Substitutions in a minibinder against the chi subunit of DNA polymerase III

The target was the chi subunit of DNA polymerase III from Comamonadaceae.

Target sequence: MTRIDFHSNVTDPCQYACRLLRKASSQGARVLVTVDAPLLAPLDQALWALGDTEFVPHCRSSDDPDMLAASPIVLHDAAGGALPAIEVAVLVNLSRQLPQGFERFERLIEILPTPEHDAEGVALARQRWKHYKDRGYALKNHVAGG

Starting binder sequence: MKTARVRIKLEDREIEVELADKGNYALVKNIETGEKVPVRSKENFDPEKLAKAYAKYKGLTVKDVEVLEVKE

Predicted complex (target, then binder):
Amino acid sequence: MTRIDFHSNVTDPCQYACRLLRKASSQGARVLVTVDAPLLAPLDQALWALGDTEFVPHCRSSDDPDMLAASPIVLHDAAGGALPAIEVAVLVNLSRQLPQGFERFERLIEILPTPEHDAEGVALARQRWKHYKDRGYALKNHVAGG
Amino acid sequence: MKTARVRIKLEDREIEVELADKGNYALVKNIETGEKVPVRSKENFDPEKLAKAYAKYKGLTVKDVEVLEVKE
């Protein structure tokens, strides 16, 4: 049954996701990331420019099958339809939507902004929390330092 | 589709990679191991710079890079 971790009160969700994805990739994990369209390009760029000499190899779900097979991280536009049929254990949600099909993953990680930056996004995330709780998923919340 | 073969010279050995231009990214294949890694550089398809980026990702110290072949 999917384990669900919320990371709440994140000041910079893009940079937070980069650090999390770098760590996951260095541990050999493959990760699917769902993200809203305005954040897709900035996240893609940030993963390429981690520090002076570091990057996280990745592609978009719209890339060809060779890229999908070779990439430890796959970025998916949340508005782009069904999650790609790739075998990964970890789903990271940066979008405002409930990621349809999350049940097939071992872990779901929700990254949430501060209420000051996105009160509506936080309100929607509370609805997702209730949805998961009502269905008996194991939930944990990690309050980021702001 | 552009491809290139590049020899990466290290302190005590050499490795050979094949690069395939995928547009926004290049796919780098290590010839010996078959490992494939997506890589990006500032320029469009530049085999020398892409091979160096791959080497940095693998934690390798590059002495020299030799482009062996470029195909259109």

All structures and effects on binding came from computational assessment of the interface, not from experiment.

The first variant of the binder was R40F+K56S+Y57V. In the starting design, which served as parent, loop residue R40 lay against target W48, while on helix 1, K56 grazed target T53 and Y57 rested on target F55 and P57. Applied to this binder, the combination was predicted to be highly detrimental to binding. The complex could no longer be modelled reliably. Shrinking Y57 may have removed useful nonpolar contact, although its effect could not be separated from the others.

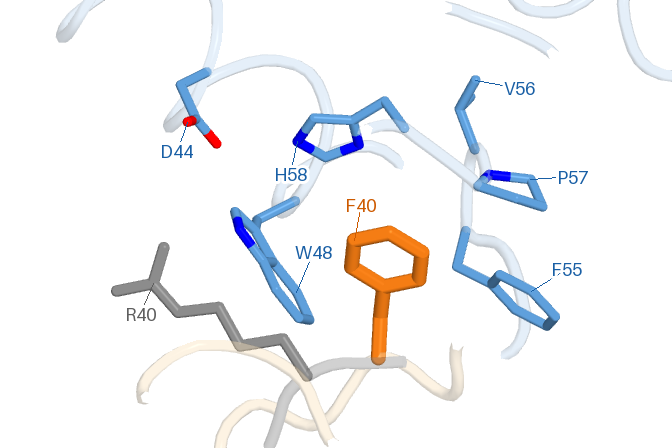
Binder R40F is shown near target W48, F55 and H58, with the old side chain in gray, the new one in orange and target residues in blue. Each close-up shows one of several predicted models, with close polar atoms joined by dashes; the text counts only contacts that most of the models share.

A53F enlarged a residue of binder helix 1 that lightly touched target F55. Checked in silico, it looked neutral, and the parent was kept. The phenylalanine also made only marginal contact with target F55, so the added ring apparently found no useful stacking.

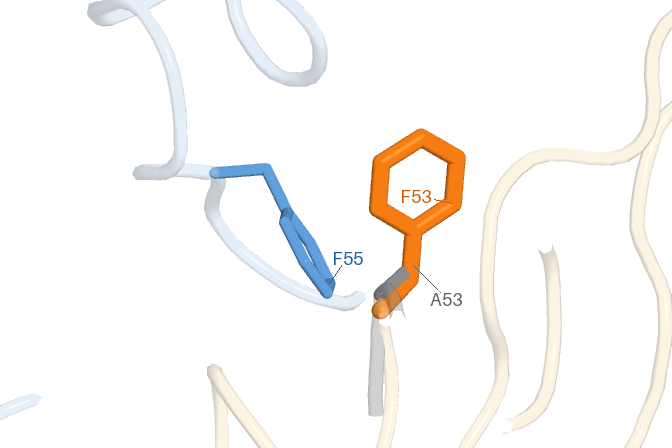
Binder A53F is shown beside target F55.

K52E reversed a charge on binder helix 1, where the lysine had no persistent contact with the target. Compared with the parent, it produced tighter predicted binding and was carried forward. The glutamate made no lasting contact either, but binder Y25 gained contacts with target D44 and R60. A change in overall electrostatics may have helped, though nothing at the substituted position explained the gain directly.

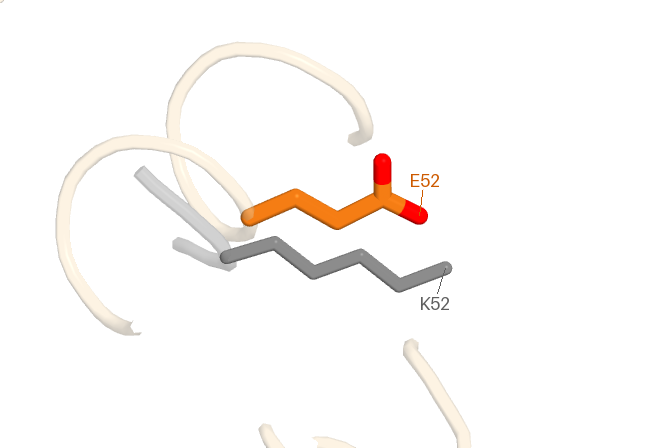
Binder K52E is shown, with no target residue near enough to be drawn.

V39A shortened a side chain on binder strand 4 that rested against target F55. When the variant was evaluated against the parent, its predicted binding was judged about equivalent, and valine was retained. The alanine only brushed target W48 and F55, suggesting that the valine's closer contact contributed little in this parent.

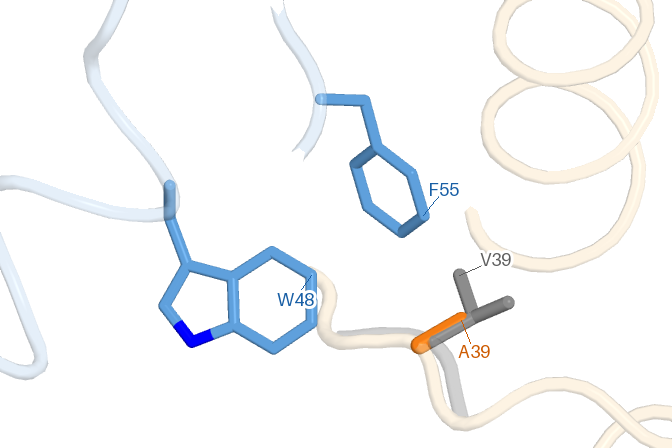
Binder V39A is shown with target W48 and F55.

L27F placed an aromatic ring on binder strand 3, where leucine lay against target D66 and M67. Modelled with the target, this variant showed a large loss in predicted affinity. No dependable bound arrangement emerged. The larger, more rigid side chain may have been difficult to accommodate in this parent's binding geometry.

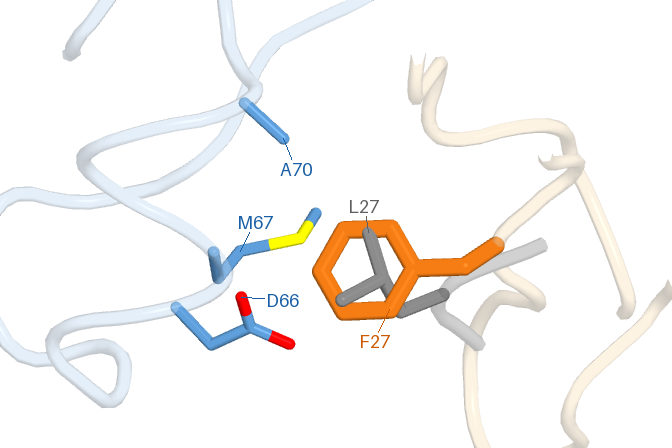
Binder L27F is shown with target D66, M67 and A70.

A53G removed the methyl group of the binder helix residue that grazed target F55. In this parent, the substitution was predicted to be detrimental to binding. Glycine kept a faint contact with target F55, while binder Y25 lost its contact with target R60. Glycine generally stabilizes helices less than alanine does, so added flexibility was a plausible cause.

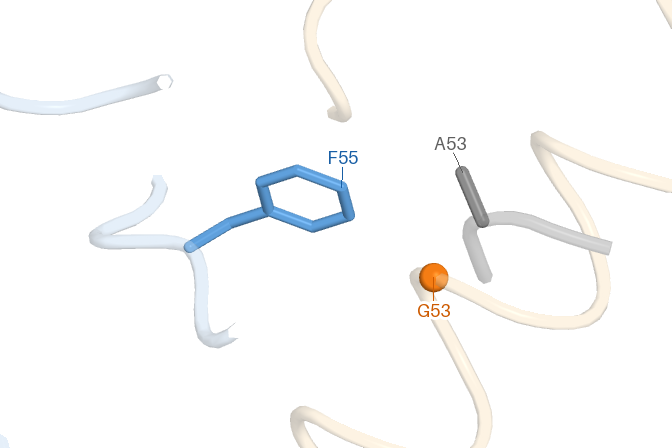
Binder A53G is shown beside target F55.

K22H+Y25F+R40Q altered three loop residues of the binder. K22 had formed salt bridges with target D64 and D66 and touched M67. Y25 had hydrogen-bonded to target D44 and nestled among W48, H58, C59, R60, D63 and M67, and binder R40 had met target W48. In silico, the variant looked like a major downgrade. Its placement on the target was uncertain. Losing two positive charges and the tyrosine hydroxyl may have weakened the polar interactions, but no single substitution could be blamed.

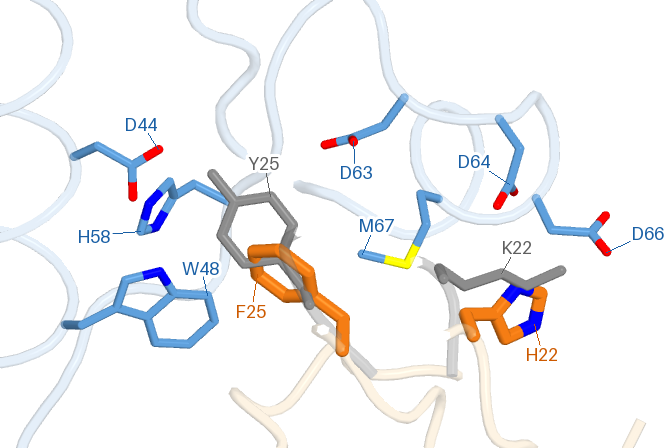
Binder Y25F and K22H are shown with target residues including D44, H58, D64, D66 and M67.

N24F+P38E+A53P changed a loop, strand 4 and helix 1 of the binder. N24 had skimmed target R60 and D63, P38 had sat against target P57, H58, M67, A70 and S71, and A53 had grazed target F55. Relative to the parent, the variant gave much looser predicted binding. There was no trustworthy complex to inspect. A charge in the largely nonpolar site of P38 and a proline within the helix were both plausible liabilities, and N24F may also have contributed.

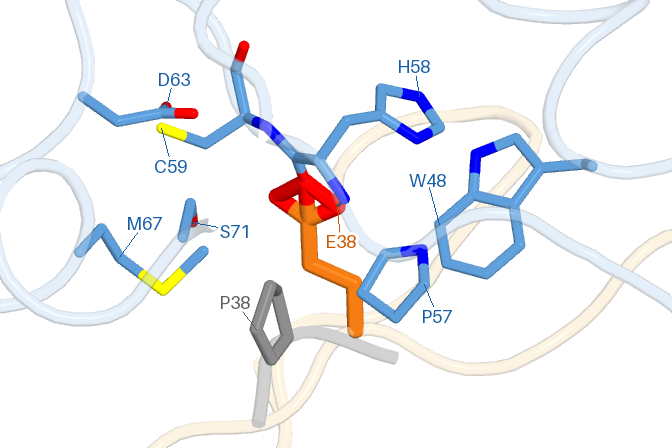
Binder P38E is shown with target residues including P57, H58, M67 and S71.

K36V replaced a lysine on binder strand 4 that made glancing contact with target D66 and A70. Assessed against the parent, its computed binding was judged worse. The valine only brushed target A70, and the binder shifted. Binder Y25 gained a hydrogen bond to target D64, and binder R40 gained a salt bridge to target D63 and contact with M67. Binder K22, however, lost its hold on target D64 and M67, and the new interactions apparently did not make up the cost.

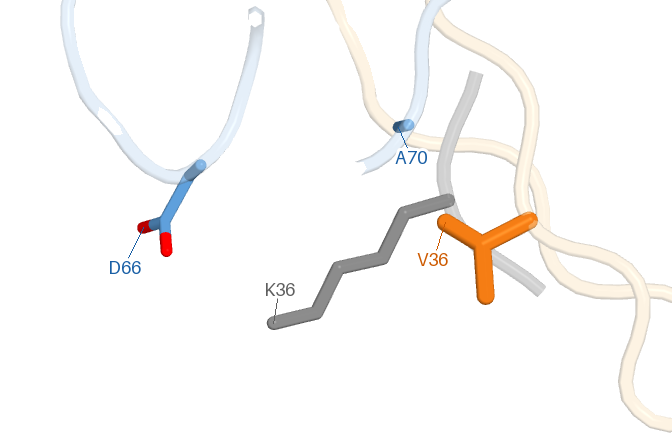
Binder K36V is shown with target D66 and A70.

K22R+Y25D+A53W changed the binder lysine paired with target D64 and D66, the tyrosine bonded to target D44, and the alanine near target F55. Modelled against the target, the variant showed a steep fall in expected affinity. No binding mode could be assigned with confidence. Exchanging a broadly contacting ring for a carboxylate near target D44 and D63 seemed unfavorable, although that substitution was not tested alone.

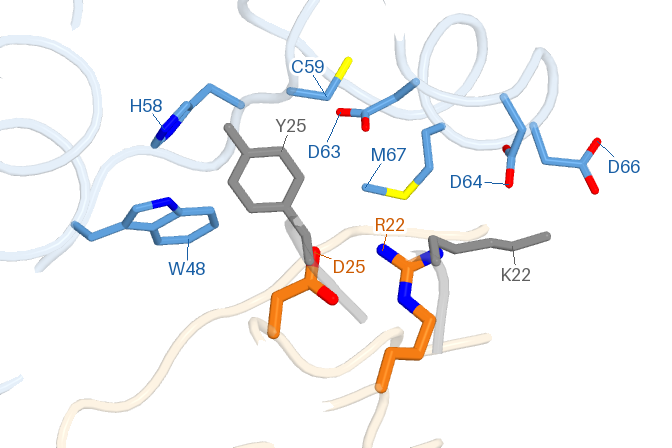
Binder Y25D and K22R are shown with target residues including W48, D63, D64, D66 and M67.

A53G+K56N+Y57W lay entirely on binder helix 1. A53 and K56 had made light contact with target F55 and T53, respectively, and Y57 had rested on target F55 and P57. Applied to the parent, the combination was predicted to be highly beneficial, and it became the new parent. W57 hydrogen-bonded to target S25 and lay against S25, S26, P57 and P72. Binder N56 hydrogen-bonded to target T53, including its backbone, and to E54. The binder also shifted, bringing its K49 and E52 against target T53 and its Y25 into a hydrogen bond with target D64, while its K22 left target D64 and M67.

The indole offered a broad surface with a hydrogen-bond donor, and the short amide could both donate and accept hydrogen bonds, which probably suited the polar target loop. Since A53G alone had been unfavorable, the gain likely came from one or both of the other substitutions, though glycine may have behaved differently in the new arrangement.

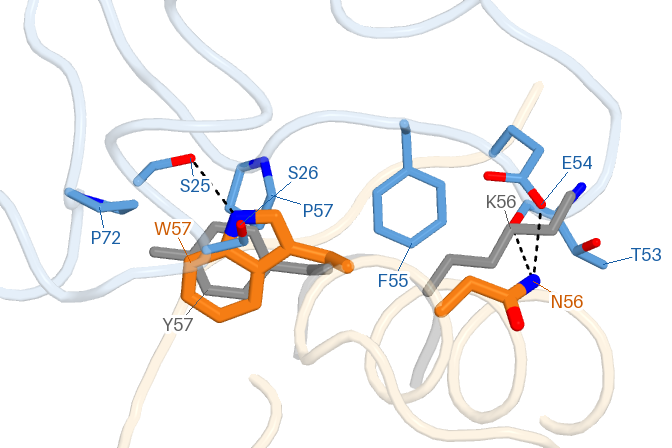
Binder Y57W and K56N are shown with target S25, S26, T53, E54, P57 and P72, with the old binder superimposed on the new pose.

W57L replaced the binder tryptophan that spanned target S25, S26, P57 and P72. Checked computationally, it looked like a severe downgrade. Leucine touched target F55 and P57 and could not supply the hydrogen bond to S25. The binder moved, regaining some earlier contacts, including the salt bridge from its K22 to target D64, but its Y25 lost the bond to D64, and its K49 and E52 left target T53. This single substitution suggested that the indole helped hold the whole arrangement in place.

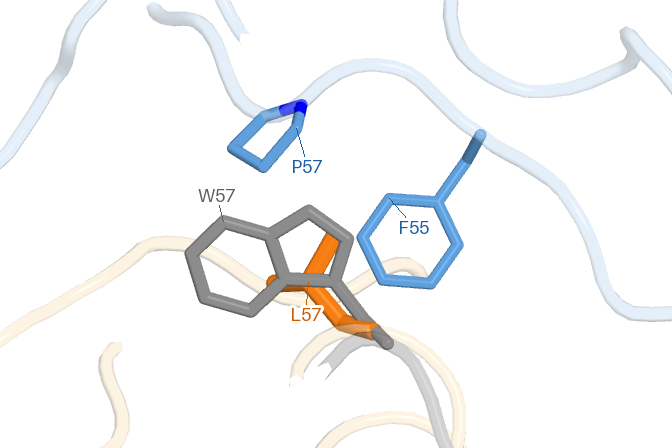
Binder W57L is shown with target F55 and P57, with the old binder superimposed on the new pose.

R40M removed the charge from the binder loop residue lying against target W48. Compared with the parent, it produced looser predicted binding. Methionine still met target W48, so the contacts alone did not explain the loss. Arginine may have offered an electrostatic attraction, perhaps to the aromatic ring, that a neutral side chain lacked.

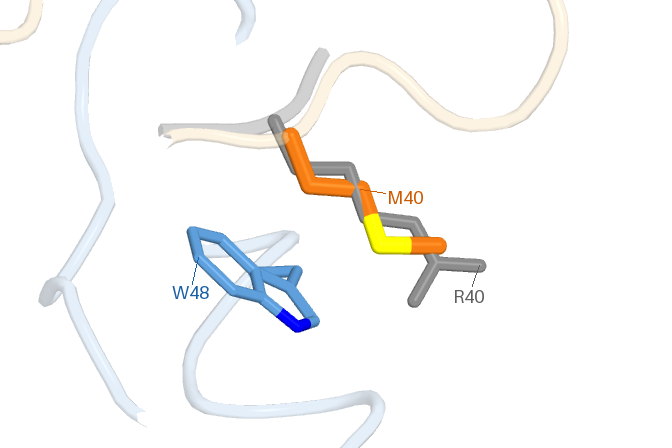
Binder R40M is shown beside target W48.

Y25F+R40M+W57A altered the binder tyrosine that bonded to target D64 and touched M67, the arginine on target W48, and the tryptophan bonded to target S25. Evaluated against the parent, its predicted binding was judged far worse. The binder could not be positioned reliably. This agreed with the separate losses from R40M and W57L, but left the value of the tyrosine hydroxyl unresolved.

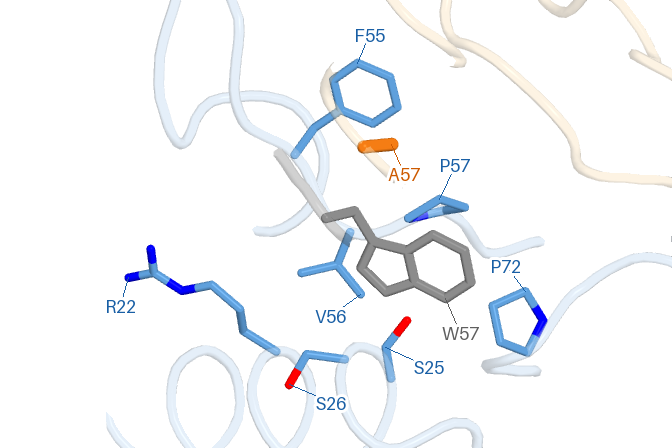
Binder W57A is shown with target residues including S25, S26, F55, P57 and P72.

K36F+K49R+E52D changed the binder's strand 4 lysine, which grazed target A70, and two helix 1 residues that leaned on target T53. Modelled with the target, the variant showed a large drop in predicted affinity. F36 still only grazed target A70, R49 just reached target D52 and T53, and binder D52 stayed against target T53. Binder N56 lost its hydrogen bond and contact with target E54. Even charge-preserving substitutions may have disturbed the fit of helix to loop, although K36F could have shared responsibility.

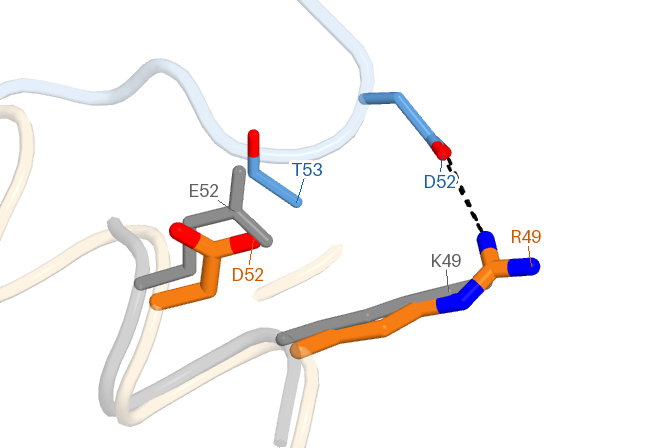
Binder K49R and E52D are shown with target D52 and T53.

K2R+L27F+R40P combined substitutions at three separate binder sites. Loop residue K2 had no lasting target contact, L27 now only skimmed target A70, and R40 lay on target W48. Applied to this parent, the set was predicted to be detrimental to binding. R2 made no steady contact, F27 lay against target D66, M67 and A70, and P40 met target W48 and F55. The phenylalanine was thus accommodated in this setting, yet the added contacts brought no net benefit, possibly because the arginine at position 40 was again missing.

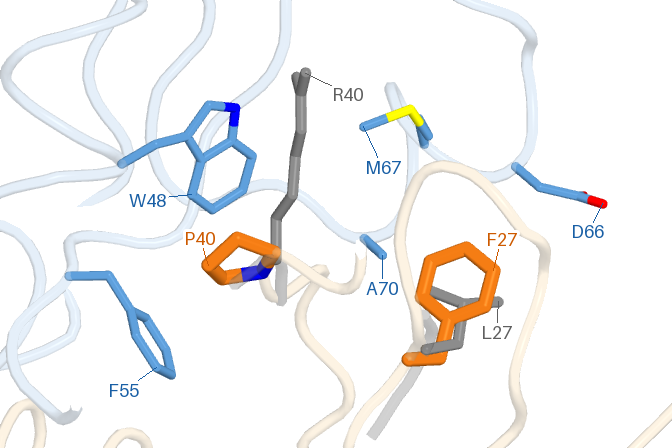
Binder R40P and L27F are shown with target W48, F55, D66, M67 and A70.

The best design overall was K52E+A53G+K56N+Y57W. It was predicted to bind far better than the starting design, and its interface was modelled with confidence.

Final binder sequence: MKTARVRIKLEDREIEVELADKGNYALVKNIETGEKVPVRSKENFDPEKLAEGYANWKGLTVKDVEVLEVKE

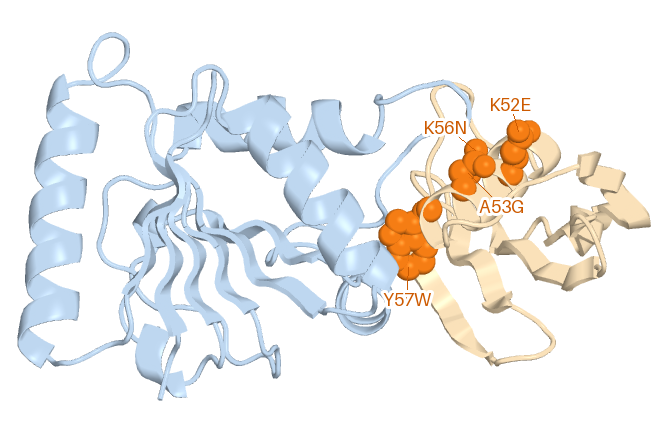
The whole final complex is shown with the target in pale blue, the binder in pale orange and the side chains that differ from the start as orange spheres.

Taken together, the predictions favored a large aromatic side chain with a hydrogen-bond donor at binder position 57, where tryptophan reached target S25, S26, P57 and P72. They favored it in the company of a short amide at position 56, bonded to target T53 and E54, with binder K49 and E52 also resting against T53. Glutamate was preferred to lysine at position 52 even before it touched the target. Glycine at position 53 came along in the best design but had no demonstrated benefit of its own.

The rest of the modelled interface was carried by residues present from the start. Binder Y25 supplied a hydrogen bond to target D64 and contact with M67, and arginine was preferred to methionine at position 40, beside target W48. On strand 4, compact nonpolar side chains covered the target surface: V37 met target P57, P38 met target P57, M67, A70 and S71, and V39 met target F55, although alanine was tolerated at position 39 in an earlier parent.

The predictions argued against shrinking binder W57, neutralizing R40 or replacing K36 with a hydrophobic residue, and neither variant with phenylalanine at position 27 improved on its parent. With less certainty, because the substitutions came in groups, they also disfavored acidic residues at binder positions 25 and 38, proline at 53, and changes in side-chain length at 49 and 52.